# Reading a Binder Interface, One Swap at a Time

The target is a sulfurtransferase TusA family protein from Candidatus Bathyarchaeota archaeon, possibly a single domain of it. TusA proteins are small carriers that pass sulfur from one protein to another.

Target sequence: MSSEISSKPHVIDVRGYSCPYPQYFTMRALRTLREDEVLEILLDNLPSLEIVQDYARKHGCKSVSAEKIGDNVWKITIRK

The binder is a minibinder of 86 residues, mostly helical.

Starting binder sequence: SLSPEDREEFKAMLAEKVRELGDEEMREQFMRHYGVDEEEFEEVIDAFDAVLEVDGDDEEFEEAMENAERIMSKLYKRRQELEEAQ

Here is the predicted structure of the unmutated complex.
Amino acid sequence: MSSEISSKPHVIDVRGYSCPYPQYFTMRALRTLREDEVLEILLDNLPSLEIVQDYARKHGCKSVSAEKIGDNVWKITIRK
Amino acid sequence: SLSPEDREEFKAMLAEKVRELGDEEMREQFMRHYGVDEEEFEEVIDAFDAVLEVDGDDEEFEEAMENAERIMSKLYKRRQELEEAQ
């Protein structure tokens, strides 16, 4: 088995889903993420943008940021 | 699978969403947004209620969630098709 640390982000696309499904997908993804791995989440729902970030911060992720990457497309980046 | 605490947090959020969709104006807005009729809307509500009714069984919770996710995925695809047709 390789001992190298993966640097590739895990990406989930939850565009089109209303609250609370983006939160559910985030909760599930973060539980499987290893320390220092990165999760990227694609959103098109502004209320979910803040809720997902707040969840990640409450659960001790090392960094949480969001950026708008297109018309009605936001990306949240979480490092565990 | 989610921790017991995360499941209860999610169920609380889902219950609030179901309560919101009980309002006639919110129901009509949801149905117009996804292009669904009353039967399809009731299918969504039934799927959400099935998640809320699971008590303590991880496998039952995950199965109910997978069903609800499948239904919502169909609605998302329909919404995308409606936007492309405009």

Everything here, structures and outcomes alike, is computed by a structure prediction model, and no experiment has tested it.

## The target site

The site combines a loop, from Val14 to Pro20, with helical residues that include Tyr21, Tyr24, Phe25, Met27, Arg28 and Arg31. Ile51, Tyr55 and His59 lie on helices too. The surface is rich in aromatic rings and carries several positive arginines, while Asp13 and Asp44 add negative charge. A binder therefore needs greasy side chains for the rings, and polar or charged ones placed with care.

The starting binder is the first parent. The model can't place it on the target with any confidence, so its individual contacts can't be trusted.

## Helix 1 and helix 4

Binder residues Phe10 and Leu14 both sit on helix 1. What happens with Phe10→Glu + Leu14→Val, which trades an aromatic ring for a negative charge and trims a greasy side chain?

Result: the variant ranks worse, and the parent stays. Neither version docks reliably, so there are no contacts to compare. Losing greasy surface at both positions may be the cause, though the pair can't say which swap matters more.

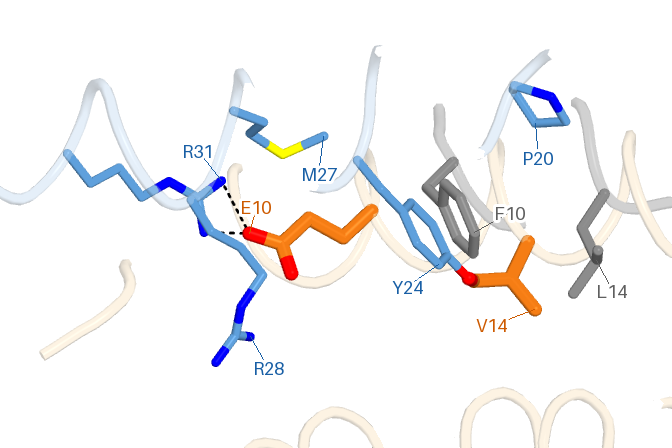
Close-up of Phe10→Glu + Leu14→Val, with the old side chains gray, the new ones orange and target residues Pro20, Tyr24, Met27, Arg28 and Arg31 blue. In every panel, a dashed line is a polar contact in that particular model; the text counts only contacts that most of the models share.

Now helix 4 of the binder. Can two rings, Met65→Tyr + Glu69→Phe, suit a site full of aromatics?

Result: predicted affinity is lower, so the parent is kept. The docking remains uncertain before and after. One possible reason is that Glu69→Phe removes a negative charge from a binder facing several arginines, but the two swaps aren't separated.

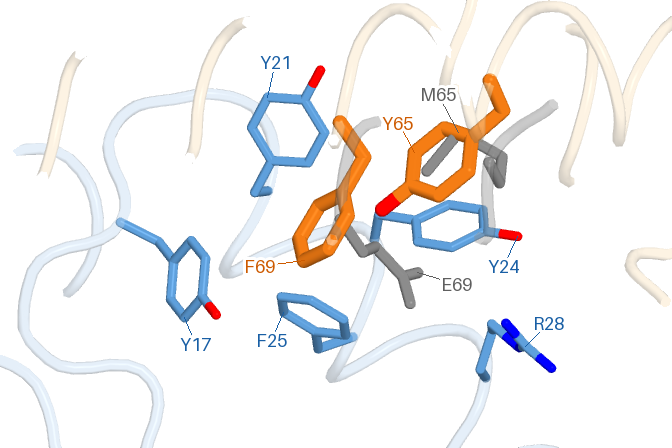
Close-up of Met65→Tyr + Glu69→Phe, with target residues Tyr17, Tyr21, Tyr24, Phe25 and Arg28.

## The N-terminal tip and position 17

Ser1 is in the loop at the start of the binder, and Glu16 is on helix 1. Does Ser1→Pro + Glu16→Ala, a stiffer first residue and one charge fewer, change the picture?

Result: the variant ranks about level with the parent, which stays in place. No dependable contact exists at either position, so the structures don't explain the tie.

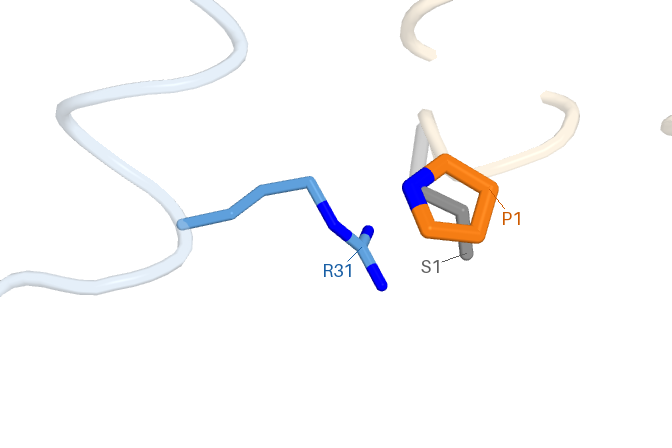
Close-up of Ser1→Pro, with target residue Arg31.

Lys17 lies further along helix 1. What does Lys17→Arg do, keeping the positive charge but changing the shape of the group that carries it?

Result: predicted affinity is essentially unchanged, and the parent remains. The binder still has no reliable placement. Keeping the charge may be why so little moves.

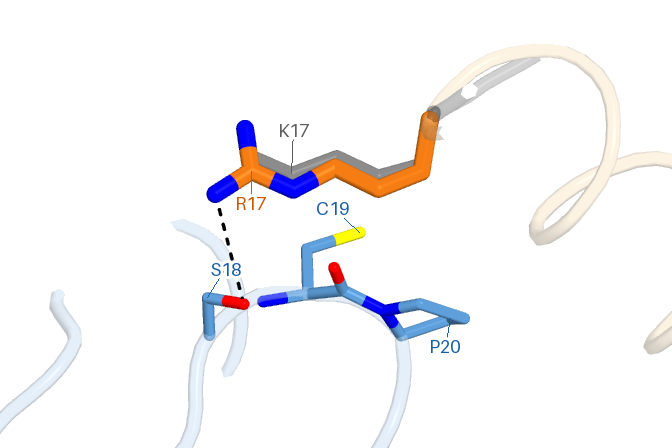
Close-up of Lys17→Arg, with target residues Ser18, Cys19 and Pro20.

Is the same position open to Lys17→His, a smaller aromatic ring with a weaker claim to positive charge?

Result: again there is no real difference, and the parent is retained. With the pose unsettled, the contacts offer no explanation.

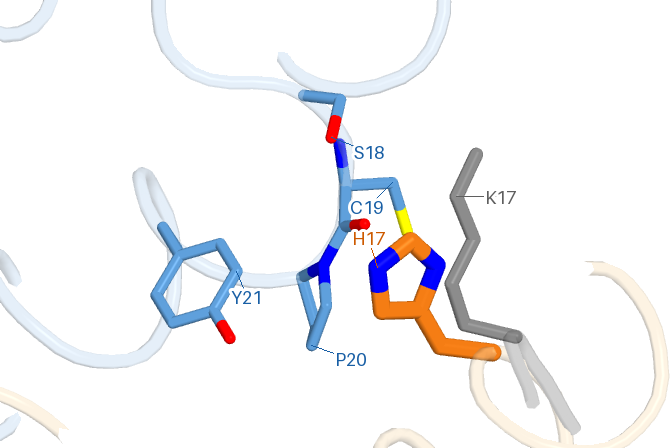
Close-up of Lys17→His, with target residues Ser18, Cys19, Pro20 and Tyr21.

The next variant is Ser1→Pro + Asn67→Arg, which puts a new positive charge on helix 4. Does it help?

Result: it ranks about the same, so the parent carries on. Neither position gives a trustworthy contact, and the result could reflect two neutral swaps or two small effects that cancel.

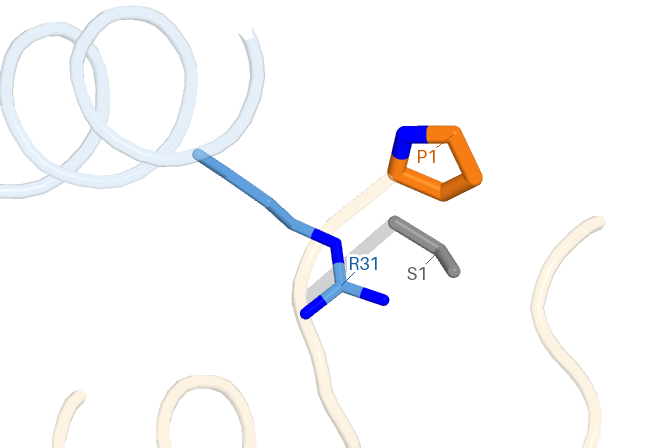
Close-up of Ser1→Pro, with target residue Arg31.

## Helix 4, then back to helix 1

Ala68 is a very small residue on helix 4. What if it becomes long and charged, as Ala68→Arg?

Result: the variant ranks worse, and the parent is kept. This swap is made alone, so the loss belongs to it. No confident contact shows the mechanism, but the added bulk or positive charge is a plausible culprit.

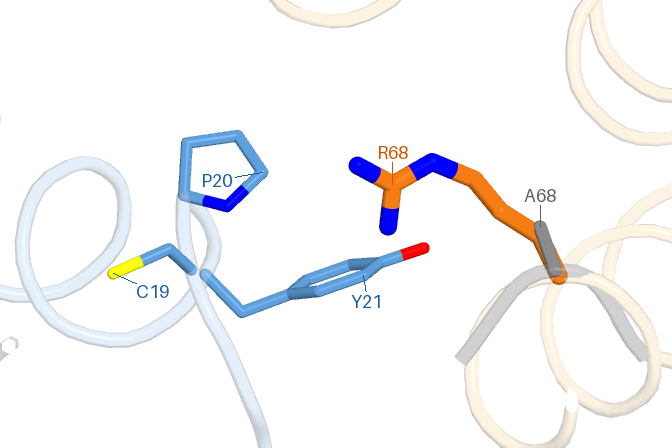
Close-up of Ala68→Arg, with the old binder laid onto the new pose and target residues Cys19, Pro20 and Tyr21.

On helix 1, consider Leu14→Phe + Lys17→Glu. One swap enlarges a greasy side chain, and the other reverses a charge. Where does that leave the binder?

Result: predicted affinity stays about level, and the parent holds. The placement is still too uncertain to show whether either swap has an effect of its own.

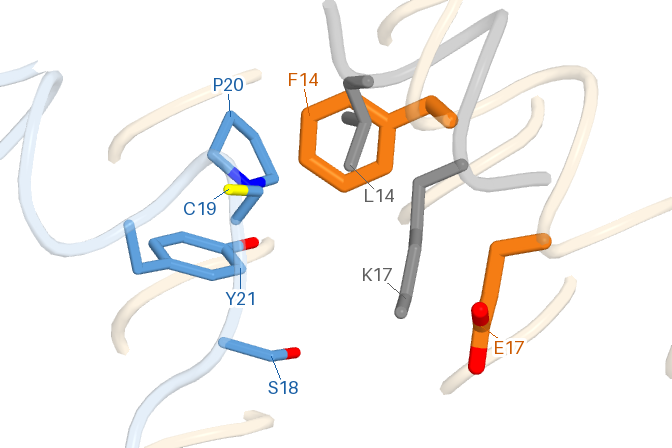
Close-up of Leu14→Phe + Lys17→Glu, with target residues Ser18, Cys19, Pro20 and Tyr21.

How does the binder take Phe10→Gly + Met65→Val, which removes a ring from helix 1 and shortens a greasy side chain on helix 4?

Result: the variant ranks worse, so the parent is unchanged. No reliable contacts can be compared. Both swaps reduce greasy surface, which may be the cost, but the share of each is unknown.

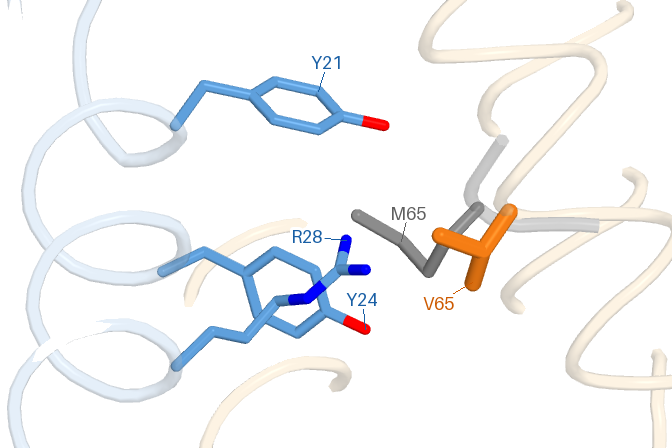
Close-up of Met65→Val, with target residues Tyr21, Tyr24 and Arg28.

If less greasy surface is one question, more is another. What does Glu9→Leu + Lys17→Trp bring to helix 1?

Result: about the same rank, and the parent stays. Two charged residues become greasy without a visible gain, and the unsettled pose doesn't say why.

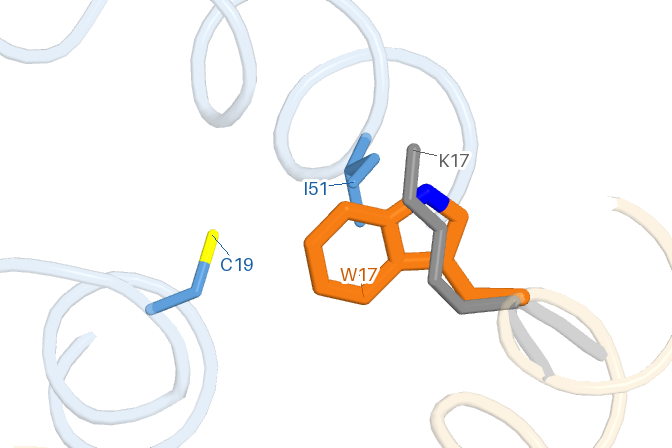
Close-up of Lys17→Trp, with the old binder laid onto the new pose and target residues Cys19 and Ile51.

Ser1→Pro has so far appeared only in company. What does it do alone?

Result: predicted affinity is about equal to the parent's, and the parent remains. By itself, the swap looks neutral in this uncertain setting.

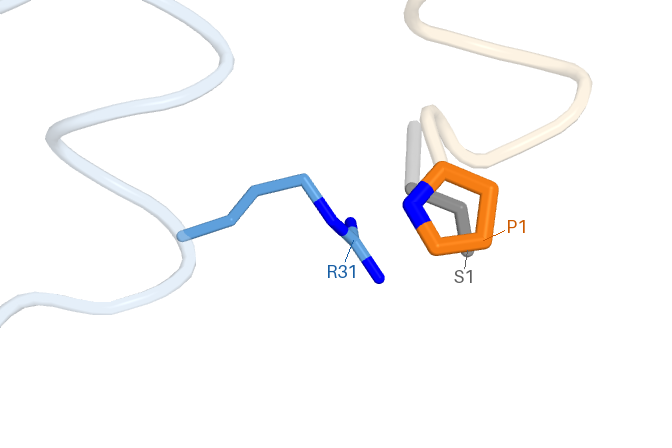
Close-up of Ser1→Pro alone, with target residue Arg31.

## Position 17 with the end of helix 4

Lys17→Arg returns, now joined by Gln80→Leu near the end of helix 4. Does the partner matter?

Result: the variant ranks better and becomes the new parent. The binder now has a confident predicted placement. Arg17 hydrogen-bonds to target Ser18 and rests against Pro20, while Leu80 has no steady contact with the target. Since Lys17→Arg alone makes no difference earlier, the gain depends on Leu80 or on the pairing, and the contacts don't show how.

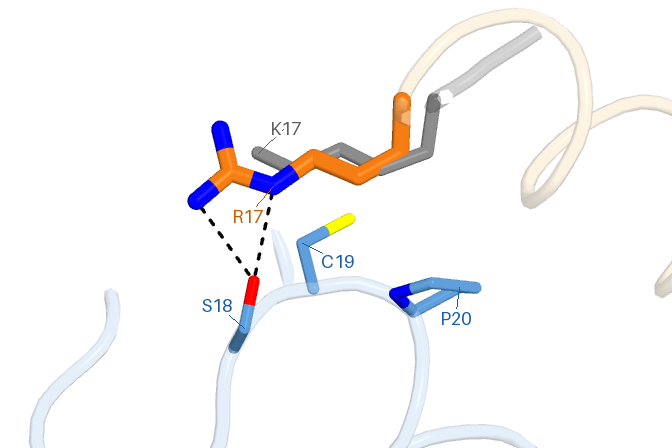
Close-up of Lys17→Arg, with target residues Ser18, Cys19 and Pro20.

## Helix 4 against the target loop

In this parent, binder Ser73 only grazes target Tyr17, and binder Tyr76 lies against Arg15 and Gly16. What follows from Ser73→Asp + Tyr76→Arg, which places opposite charges on the same helix?

Result: predicted affinity is far higher, and this variant is the next parent. Asp73 hydrogen-bonds to Tyr17 and sits against it. Arg76 forms a salt bridge with Asp13, hydrogen-bonds to the backbone of Arg15, and touches Gly16 and Tyr17. Elsewhere, binder Tyr34 gains contact with Ser18. The likely reason is that charged side chains now meet polar or oppositely charged partners, though the credit is shared by the pair.

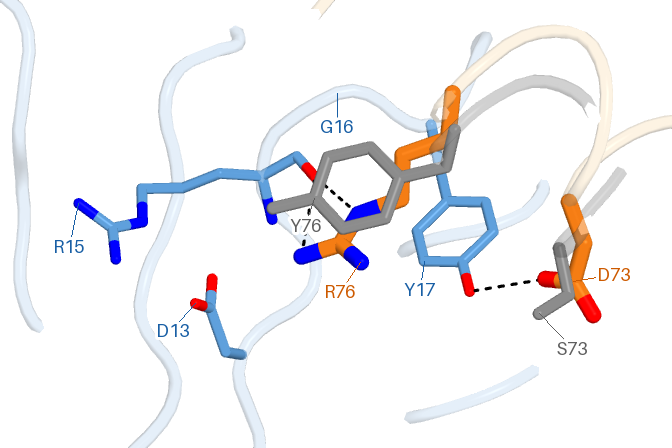
Close-up of Ser73→Asp + Tyr76→Arg, with target residues Asp13, Arg15, Gly16 and Tyr17.

## Helix 3 against Tyr21

Binder Phe48, on helix 3, packs against target Tyr21. Is Phe48→His, a ring that can also hydrogen-bond, a fair trade?

Result: it ranks better and is carried forward. His48 keeps the contact with Tyr21 and adds a hydrogen bond to it, which probably contributes to the gain. Other contacts shift as well: Leu2 reaches Arg28 and Glu69 engages Tyr24, while Phe10 loses Tyr21 and Arg17 loses its hydrogen bond to Ser18 and its contact with Cys19.

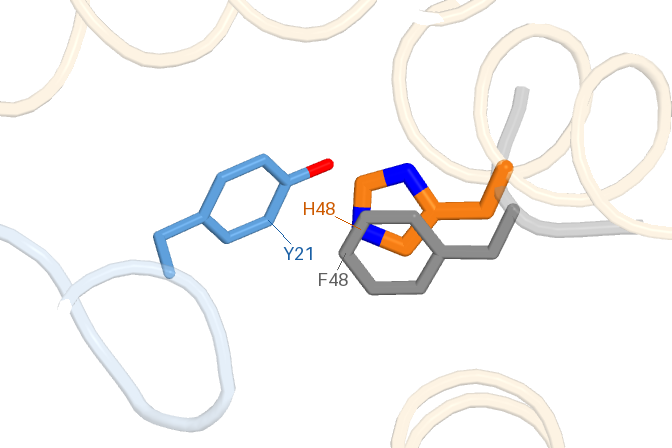
Close-up of Phe48→His, with target residue Tyr21.

## The charged and greasy contacts of helices 1 and 4

In the current parent, Leu14 rests on target Pro20. Glu69 makes a salt bridge with Arg28, hydrogen-bonds to Tyr24, and packs against Tyr24 and Phe25. What happens with Leu14→Tyr + Glu69→Gln?

Result: the variant ranks far worse, and the parent is kept. Tyr14 still touches Pro20 and even gains contact and a hydrogen bond with Tyr21. Gln69, however, keeps only Phe25, and binder Met13 loses Ile51. Gln has no charge to pair with Arg28, so the lost salt bridge is a likely part of the cost, though Leu14→Tyr may share the blame.

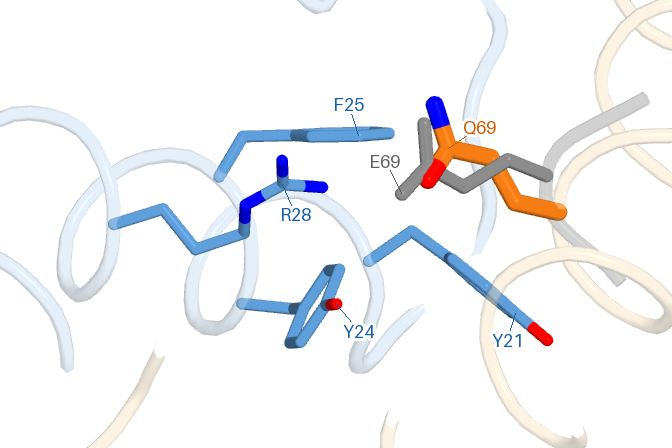
Close-up of Glu69→Gln, with target residues Tyr21, Tyr24, Phe25 and Arg28.

Leu2 is in the binder's opening loop, set against Tyr24, Met27 and Arg28. Asp73 holds its hydrogen bond to Tyr17. How much rides on them when the variant is Leu2→Ala + Asp73→Ser?

Result: predicted affinity is far lower, and the parent stands. Ala2 has only a faint contact with Arg31, and Ser73 merely brushes Tyr17. Glu9 swaps its packing on Met27 for a salt bridge with Lys58, Asp6 gains a hydrogen bond to His59, and Tyr34 loses Ser18. These new polar contacts don't make up the difference. Lost greasy contact and a lost hydrogen bond are the probable reasons, but the pair leaves their shares open.

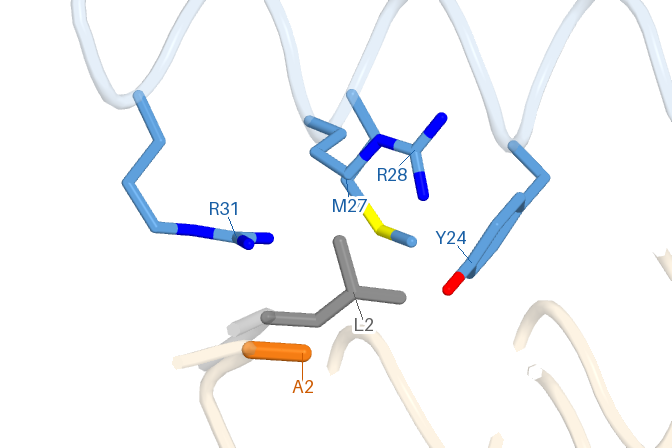
Close-up of Leu2→Ala, with target residues Tyr24, Met27, Arg28 and Arg31.

## The complete interface

The best-ranked design is the parent that stands after the last variant. It carries Lys17→Arg, Gln80→Leu, Ser73→Asp, Tyr76→Arg and Phe48→His, and it ranks far better than the starting binder, with a confident predicted interface.

Final binder sequence: SLSPEDREEFKAMLAERVRELGDEEMREQFMRHYGVDEEEFEEVIDAHDAVLEVDGDDEEFEEAMENAERIMDKLRKRRLELEEAQ

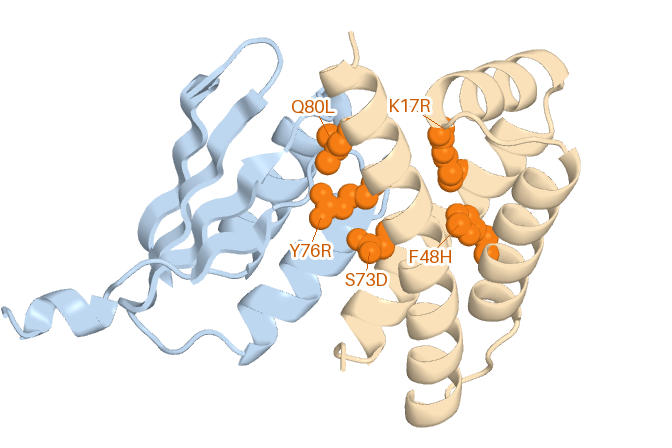
The whole final complex, with the target pale blue, the binder pale orange and the side chains that differ from the start shown as orange spheres.

## What this target wants from a binder

The predictions favor a greasy face on helix 1 and the loop before it. Leu2, Phe10, Met13 and Leu14 cover Pro20, Tyr24, Met27 and nearby residues. Variants that replace Phe10 with Glu or Gly rank worse, always alongside another swap, so keeping an aromatic there is sensible rather than proven. Leu14 is less clear, since its change to Phe comes with no loss. Position 17 tolerates several side chains in the early, uncertain setting.

On helix 4, the predictions favor a negative charge at position 69, facing Arg28 and Tyr24. Both variants that remove it rank worse, though each has a second swap. Asp at 73 suits Tyr17, and Arg at 76 suits the loop around Arg15 and Gly16, with support from paired swaps only. Met65 is best left greasy and unchanged, and Ala68 is best kept small, as Arg there ranks worse on its own. On helix 3, His48 pairs well with Tyr21, and this swap is tested alone.

What to avoid is trimming the greasy contacts, removing the charge that meets Arg28, or adding bulk and positive charge at position 68. One loose end remains: binder Glu83 lies near target Asp44, and two negative charges should repel. No variant tests that position, so a neutral or positive side chain there is an idea to try, not a lesson learned.